Scientist: The target is a CULT domain-containing protein from a Gammaproteobacteria bacterium: MADVLDKTTRETLDPKLKDLIEPSDRPRKGYLYCATCEHVIGHVADRIEVMGAHEHAMTNPYGVTHRFACYAEAPGVDVHGGPNAADTWFPGFSWRLAYCEGCGRHMGWVFERATDSFCGLIVSQIRTE

The starting nanobody, numbered sequentially along its chain: QVQLVESGGGLVQPGGSLRLSCAASGFTISSNTMGWYRQAPGKQRELVARFLYRGLIEYADSVKGRFTISGDNAKNTVYLQMNSLKPEDTAVYYCNARVPAPGSKFEKYDYWGQGTQVTVSS

Structure prediction before any mutation:
Amino acid sequence: MADVLDKTTRETLDPKLKDLIEPSDRPRKGYLYCATCEHVIGHVADRIEVMGAHEHAMTNPYGVTHRFACYAEAPGVDVHGGPNAADTWFPGFSWRLAYCEGCGRHMGWVFERATDSFCGLIVSQIRTE
Amino acid sequence: QVQLVESGGGLVQPGGSLRLSCAASGFTISSNTMGWYRQAPGKQRELVARFLYRGLIEYADSVKGRFTISGDNAKNTVYLQMNSLKPEDTAVYYCNARVPAPGSKFEKYDYWGQGTQVTVSS
Repeated sequence: MADVLDKTTRETLDPKLKDLIEPSDRPRKGYLYCATCEHVIGHVADRIEVMGAHEHAMTNPYGVTHRFACYAEAPGVDVHGGPNAADTWFPGFSWRLAYCEGCGRHMGWVFERATDSFCGLIVSQIRTE
Repeated sequence: QVQLVESGGGLVQPGGSLRLSCAASGFTISSNTMGWYRQAPGKQRELVARFLYRGLIEYADSVKGRFTISGDNAKNTVYLQMNSLKPEDTAVYYCNARVPAPGSKFEKYDYWGQGTQVTVSS
């Protein structure tokens, strides 16, 4: 009974992943971190193309241009408030501000519609290793 | 409804071991961020260990090498194995889950268990 759990850790997000106990060579490759507080935000494997590109430079109504990359998931962000359709860069999507769940720094936006959603992460706010 | 129930706390001598359990209901643990936090008297609640997505596990520096977070998907239960316990590990230990809100991939609710007391006598 006691050791049955060890076999389940290799195949899933099961918490008994022995290879995550820090010897020097465990892969943390591809993770995205908050540039301010180093909280884990996401992973490069979740990067997607939206409207033909994975990175965008988009200008808001106040003339500020943001450079961001699009991700299917970003578990390290929090969103607040209800969705907003005004001034959306992606037709058919509403947006909400996304913040680092570790420190509250503005990280980008979640874009949502009835059938799908994605997160735009401001490239200057994320760091890879 | 989401429910988290901790157990396994108690009084233990320095150098001893305990295993905490967190039985979850109302959601599946394998699809959510799960973790253990602790709060000592007069201190803020702090991270002890948590699962992050894609198999990453985060430990507080003070417990690395001594504590191990694990789970049993069939029992929908998360564990914290605590070895080489020290008096400074004395705290109430809380299980936490970040569970997606209905209809949203990015909005999450935090749920907390009631806590279980761990006391390491000096």

Colleague: All structures and binding changes here come from a computational model, not from measurement.

Scientist: Consider the binder substitutions Y53F+A101R+K108F+D110N. In CDR2, Y53 hydrogen-bonds to target Y31, G42, H43 and D46. In CDR3, K108 bonds to target P75's backbone, while A101 and D110 have no steady partner. Does this raise, lower or preserve binding?

Colleague: It raises predicted binding, making this the running best. The pose shifts: F53 keeps only the Y31 bond but gains packing on target Y31, V40 and I41, and F108 rests on P75. R101 stays free, and N110 grazes target E101. Added nonpolar contact may help, though no substitution is isolated.

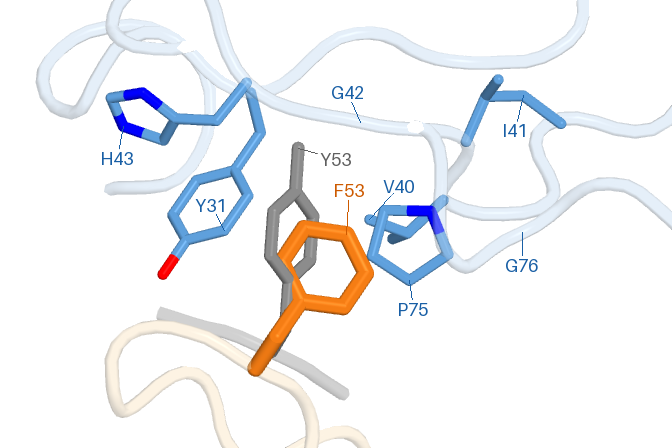
Y53F near target Y31, V40 and P75, with the old side chain gray, the new orange and target residues blue. Each close-up shows one of several predicted models, with close polar atoms joined by dashes; the text counts only contacts that most of the models share.

Scientist: True or false: L52F+F53Y binds less tightly than the running best. L52 lies against target V40, and F53 against the patch from Y31 to P75.

Colleague: True, far less tightly in the prediction. No reliable pose emerges, so contacts cannot explain why.

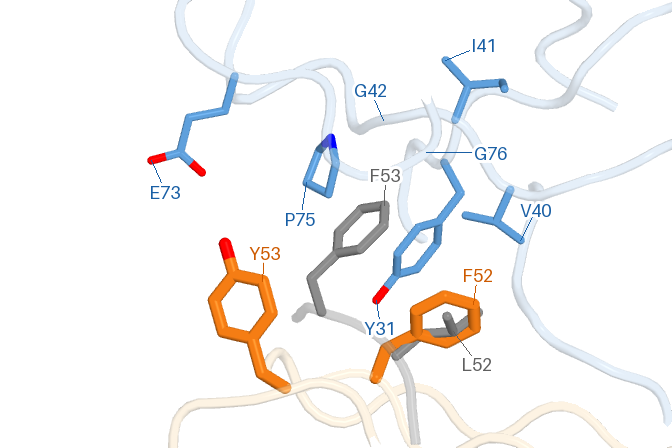
L52F+F53Y laid onto the earlier pose, near target Y31, V40 and P75.

Scientist: Characterise the outcome of M34V+F53Y+E107D+N110D. M34 in CDR1 makes no steady contact, F53 covers that same patch, E107 pairs with target R96, and N110 grazes target E101.

Colleague: Impaired binding is predicted. Y53 regains its bonds to target H43 and D46 but covers less surface, and D107 keeps the R96 salt bridge. D110 puts a negative charge beside target E101, a plausible cost.

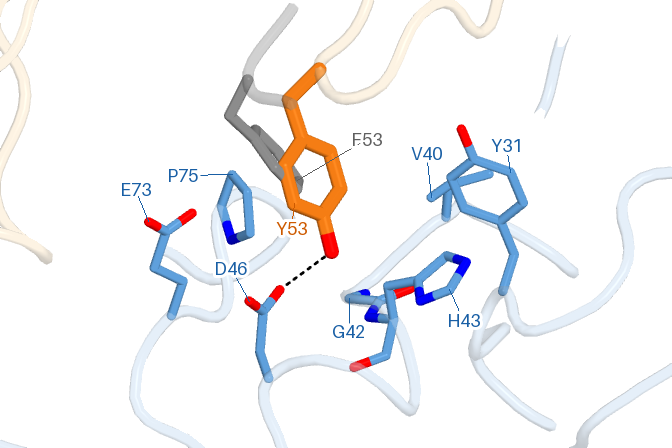
F53Y near target G42, H43, D46 and P75.

Scientist: Consider L52F+F53Y+P100R. L52 and F53 both touch target V40, while P100 in CDR3 has no steady partner. Which way does binding move?

Colleague: Up, in the model, and this becomes the running best. R100 forms a salt bridge with target E73, F52 spans V40 and P75, and Y53 bonds to H43 and D46. The same pair fared badly without P100R, so the arginine makes the difference here, perhaps by anchoring the shifted pose.

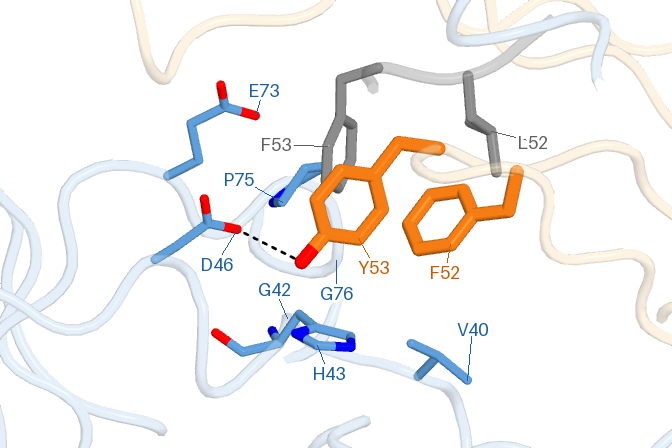
L52F+F53Y near target V40, H43, D46 and P75.

Scientist: True or false: I57E+F106Y weakens binding. I57 touches target P23, and F106 nestles among target A72, E73, A74, V110 and S117 to C119.

Colleague: True, predicted binding falls sharply. E57 has no steady contact. Y106 bonds to target A72's backbone but no longer packs against A74, S117 or F118. That largely nonpolar pocket may accommodate a hydroxyl poorly.

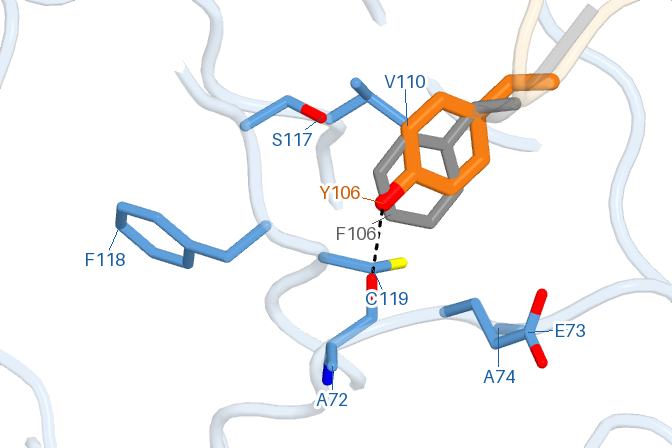
F106Y near target A72, V110 and F118.

Scientist: How does G55I+I57L+R98F fare? G55 skims target Y31, I57 touches P23, and R98 pairs with D78 and bonds to the P75 and V77 backbones.

Colleague: Modelled binding is severely impaired, with no dependable pose. Phenylalanine cannot supply arginine's charge or hydrogen bonds, though crowding at position 55 could also matter.

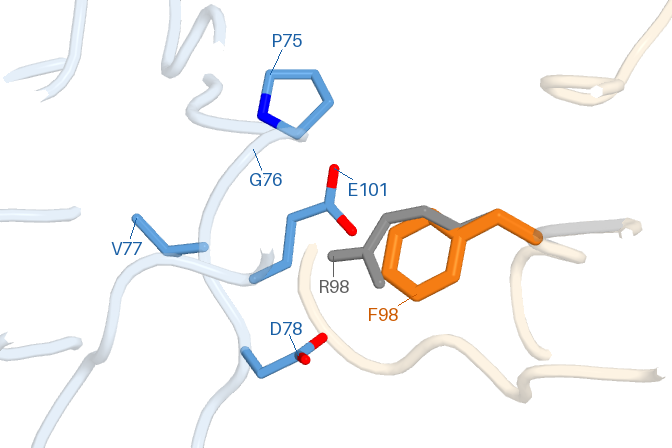
R98F laid onto the earlier pose, near target P75, V77 and D78.

Scientist: Consider Y53H+K105L. Y53 bonds to target H43 and D46, and K105 to the backbones of target A72 and S117. Is binding raised, lowered or preserved?

Colleague: Greatly lowered, the model suggests, and the placement is uncertain. Histidine has less reach than tyrosine, and leucine's side chain cannot hydrogen-bond, so either could loosen the fit.

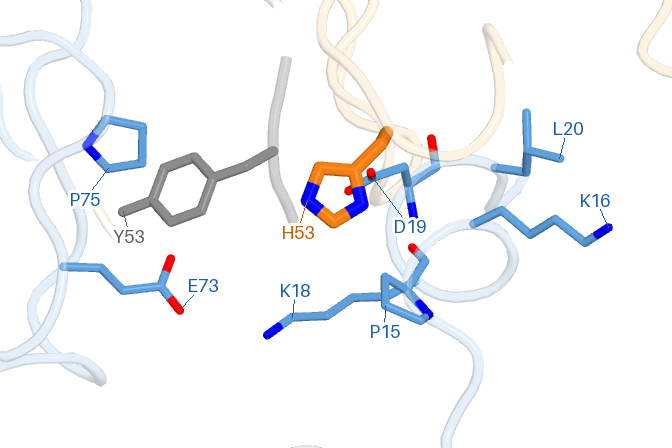
Y53H laid onto the earlier pose, with target L20, E73 and P75.

Scientist: True or false: T33I+R50I binds less tightly. T33 in CDR1 has no steady contact, and R50 in CDR2 forms a salt bridge with target E101.

Colleague: False; it is predicted to bind more tightly and becomes the running best. The isoleucines only brush the target, I33 at P75 and I50 at V40. But the pose shifts, and binder F52 gains target Y31, I41 and G42. Better seating of that ring may outweigh the lost salt bridge.

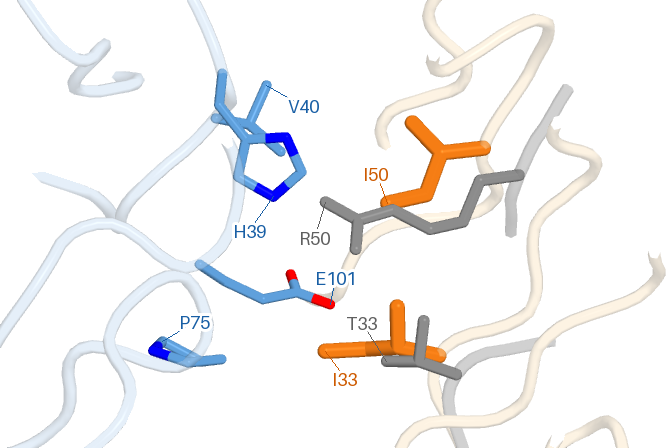
T33I+R50I near target H39, V40, P75 and E101.

Scientist: Characterise L56F+E58P+E107Q+F108Y. L56 lies on target Y31 and V40, E58 pairs with R28, E107 pairs with R96, and F108 rests on P75.

Colleague: Computed binding is much impaired. F56 and Y108 still pack on the target, but both salt bridges vanish, as does binder R98's bridge to target D78. Losing that charge pairing is a likely cause.

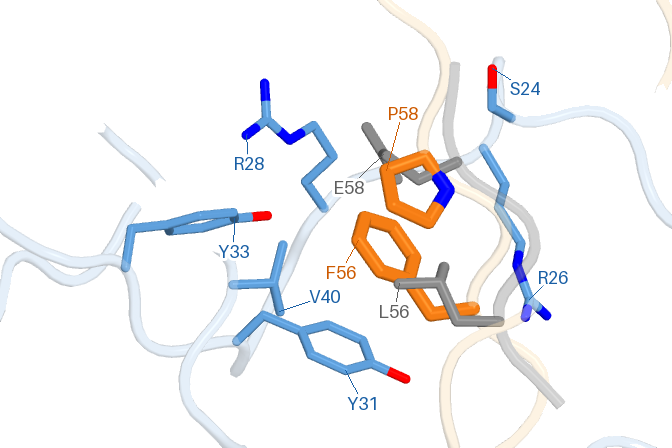
L56F+E58P near target R28, Y31 and V40, with the old binder laid onto the new pose.

Scientist: Consider G55L+L56N+F106D. G55 and L56 adjoin target Y31, and F106 fills the pocket by target V110 and F118. What happens to binding?

Colleague: It drops steeply in the prediction, with no trustworthy pose. Burying aspartate in a greasy pocket should be costly, though the CDR2 substitutions may contribute.

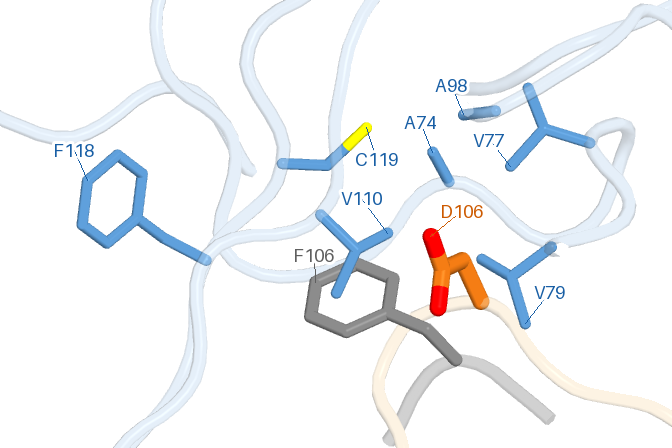
F106D laid onto the earlier pose, near target V110, F118 and C119.

Scientist: True or false: L56F+I57W+E58W+F106Y binds less tightly. L56 touches target Y31 and V40, I57 now has no steady partner, E58 pairs with target R28, and F106 occupies its pocket.

Colleague: True, by a wide predicted margin, and the model cannot place it confidently. Three consecutive aromatics may crowd CDR2, while tryptophan cannot replace E58's charge.

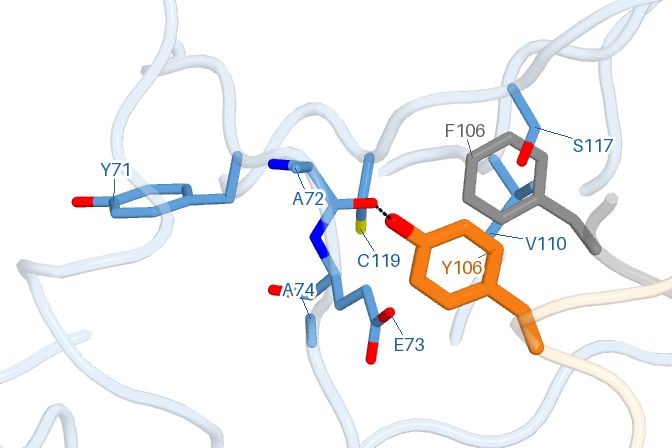
F106Y near target A72, V110 and C119.

Scientist: What is the outcome of I33T+F52V+Y53L+R100A? I33 brushes target P75, F52 and Y53 cover the surface around G42 and P75, and R100 pairs with E73.

Colleague: Heavily impaired binding is expected, with no settled pose. Removing both rings and the arginine probably strips away too much packing and charge pairing.

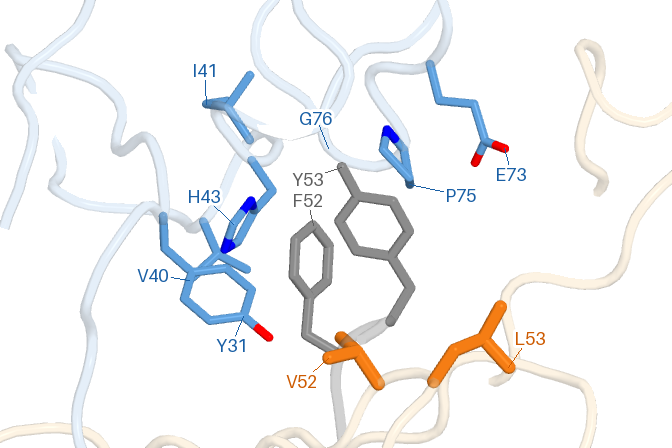
F52V+Y53L laid onto the earlier pose, near target Y31, V40 and P75.

Scientist: Consider I33V+F52Y+R98F. I33 brushes target P75, F52 sits between V40 and P75, and R98 bridges to target D78 and E101. Does binding rise, fall or hold?

Colleague: It falls a long way in the model, and the pose is unresolved. R98F again removes a positive charge facing two acids, but F52's added hydroxyl could share the blame.

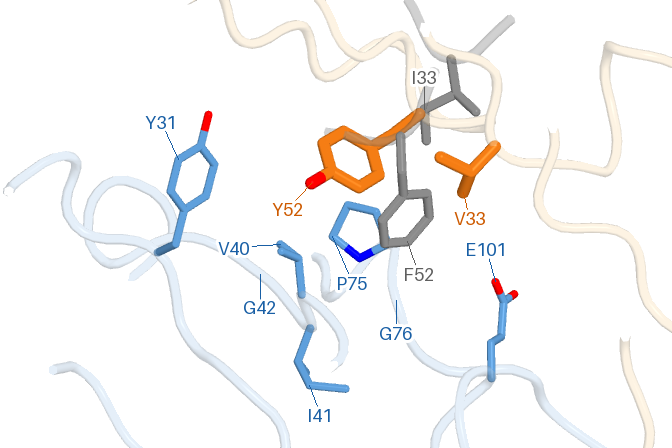
I33V+F52Y near target Y31, V40 and P75.

Scientist: True or false: I50R+F52L+R101A+N110H binds less tightly. I50 grazes target V40, F52 spreads from Y31 to G76, binder R101 is free, and N110 skims target D78 and E101.

Colleague: True, it is predicted to be far weaker. R50 bonds to target H39 and E101, and H110 to D78, yet L52 reaches only V40. The new polar contacts apparently cannot repay the lost packing.

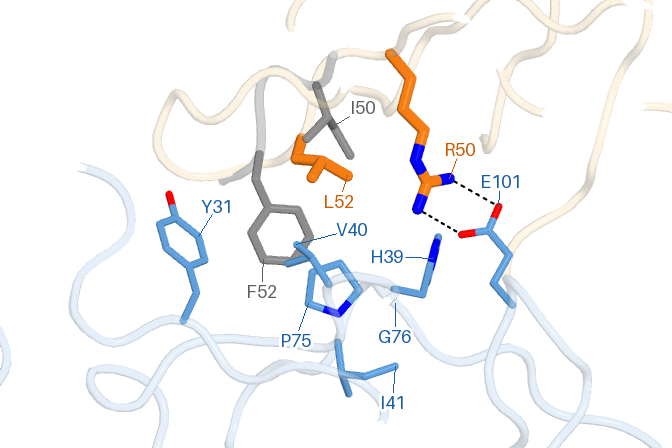
I50R+F52L near target H39, V40, P75 and E101.

Scientist: Characterise F52L+E58D+N110D. F52 covers that broad patch, E58 pairs with target R28, and N110 sits by target D78 and E101.

Colleague: Predicted binding is strongly impaired. L52 again touches just V40, the shorter D58 hardly reaches R28, and D110 faces like charges. All three could contribute.

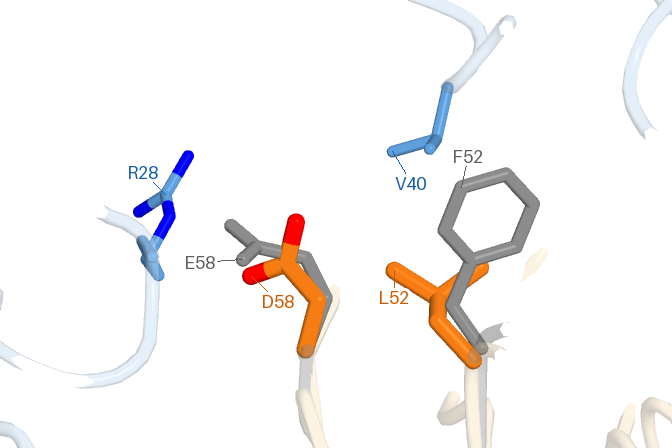
F52L+E58D near target R28 and V40, with the old binder laid onto the new pose.

Scientist: Consider R54I+I57S+R98P+F106Y. R54 lies on target Y31 and H43 and pairs with D46, I57 is free, R98 pairs with target D78 and E101, and F106 fills its pocket. Is binding raised, lowered or preserved?

Colleague: Lowered drastically in the prediction, without a credible pose. Both arginines' salt bridges become impossible, and proline may also distort CDR3.

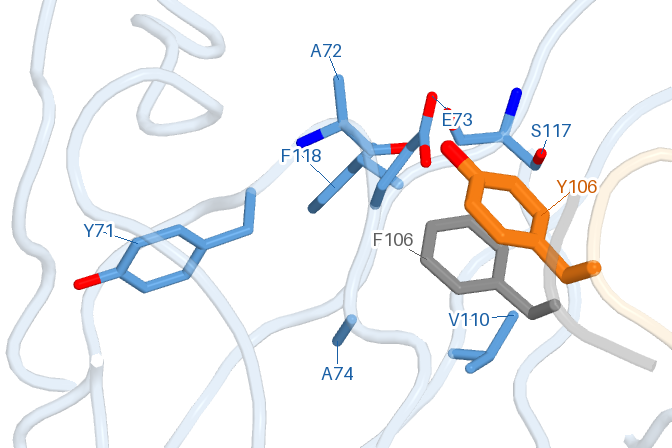
F106Y laid onto the earlier pose, near target A72, V110 and F118.

Scientist: True or false: R54N+G55Y+L56Y+K105W binds less tightly. Binder residues 54 to 56 line target Y31, R54 pairs with target D46, and K105 bonds to target S117's backbone.

Colleague: True, the computed loss is large, and no convincing pose appears. Asparagine cannot form the salt bridge, and the added rings may not fit.

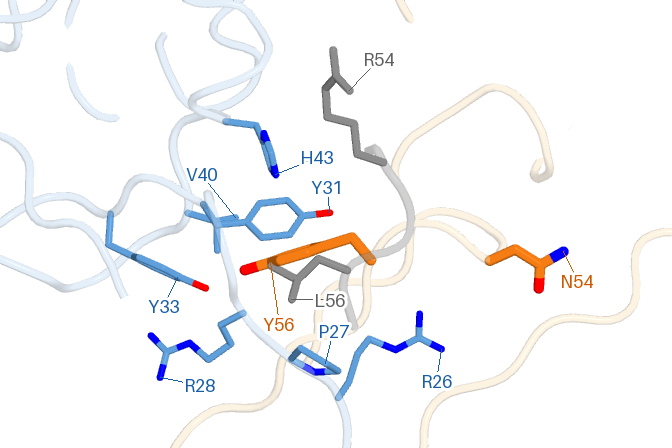
R54N+L56Y laid onto the earlier pose, near target R28, Y31 and H43.

Scientist: Which design is best overall?

Colleague: The one reached with T33I+R50I, which carries T33I+R50I+L52F+P100R+A101R+K108F+D110N relative to the start. It has a confidently modelled interface and far better predicted binding: QVQLVESGGGLVQPGGSLRLSCAASGFTISSNIMGWYRQAPGKQRELVAIFFYRGLIEYADSVKGRFTISGDNAKNTVYLQMNSLKPEDTAVYYCNARVRRPGSKFEFYNYWGQGTQVTVSS

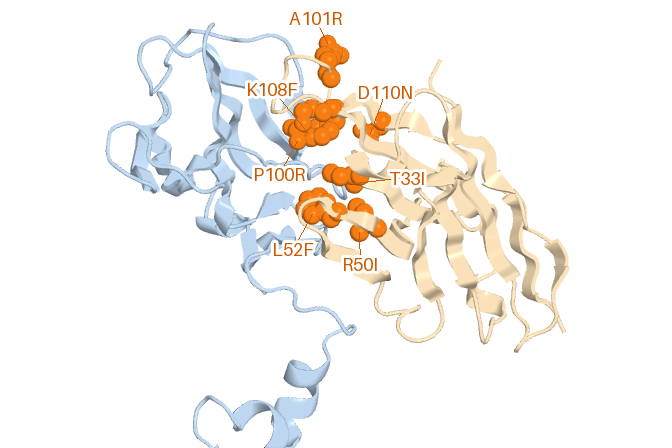
The whole final complex, with the target pale blue, the binder pale orange and side chains differing from the start as orange spheres.

Scientist: What does this target want from a binder?

Colleague: The predictions favor aromatic packing supported by matched charges, though most evidence comes from combined substitutions. Binder F52 and L56 cover target Y31 and V40, F108 rests on P75, and F106 fills the pocket by V110 and F118. At position 53, both phenylalanine and tyrosine appear in improved designs, with tyrosine adding bonds to target H43 and D46.

Binder arginines at 54, 98 and 100 meet target D46, D78 and E101, and E73, respectively. Binder glutamates at 58 and 107 meet target R28 and R96, and K105 bonds to the target backbone. Not every salt bridge needs keeping: the best design has isoleucine at 50, paired with another at 33.

The predictions disfavor designs that shrink F52, put polar groups at 106, add bulk at 55 to 58, remove those matched charges, or place an acid at 110 beside target D78 and E101.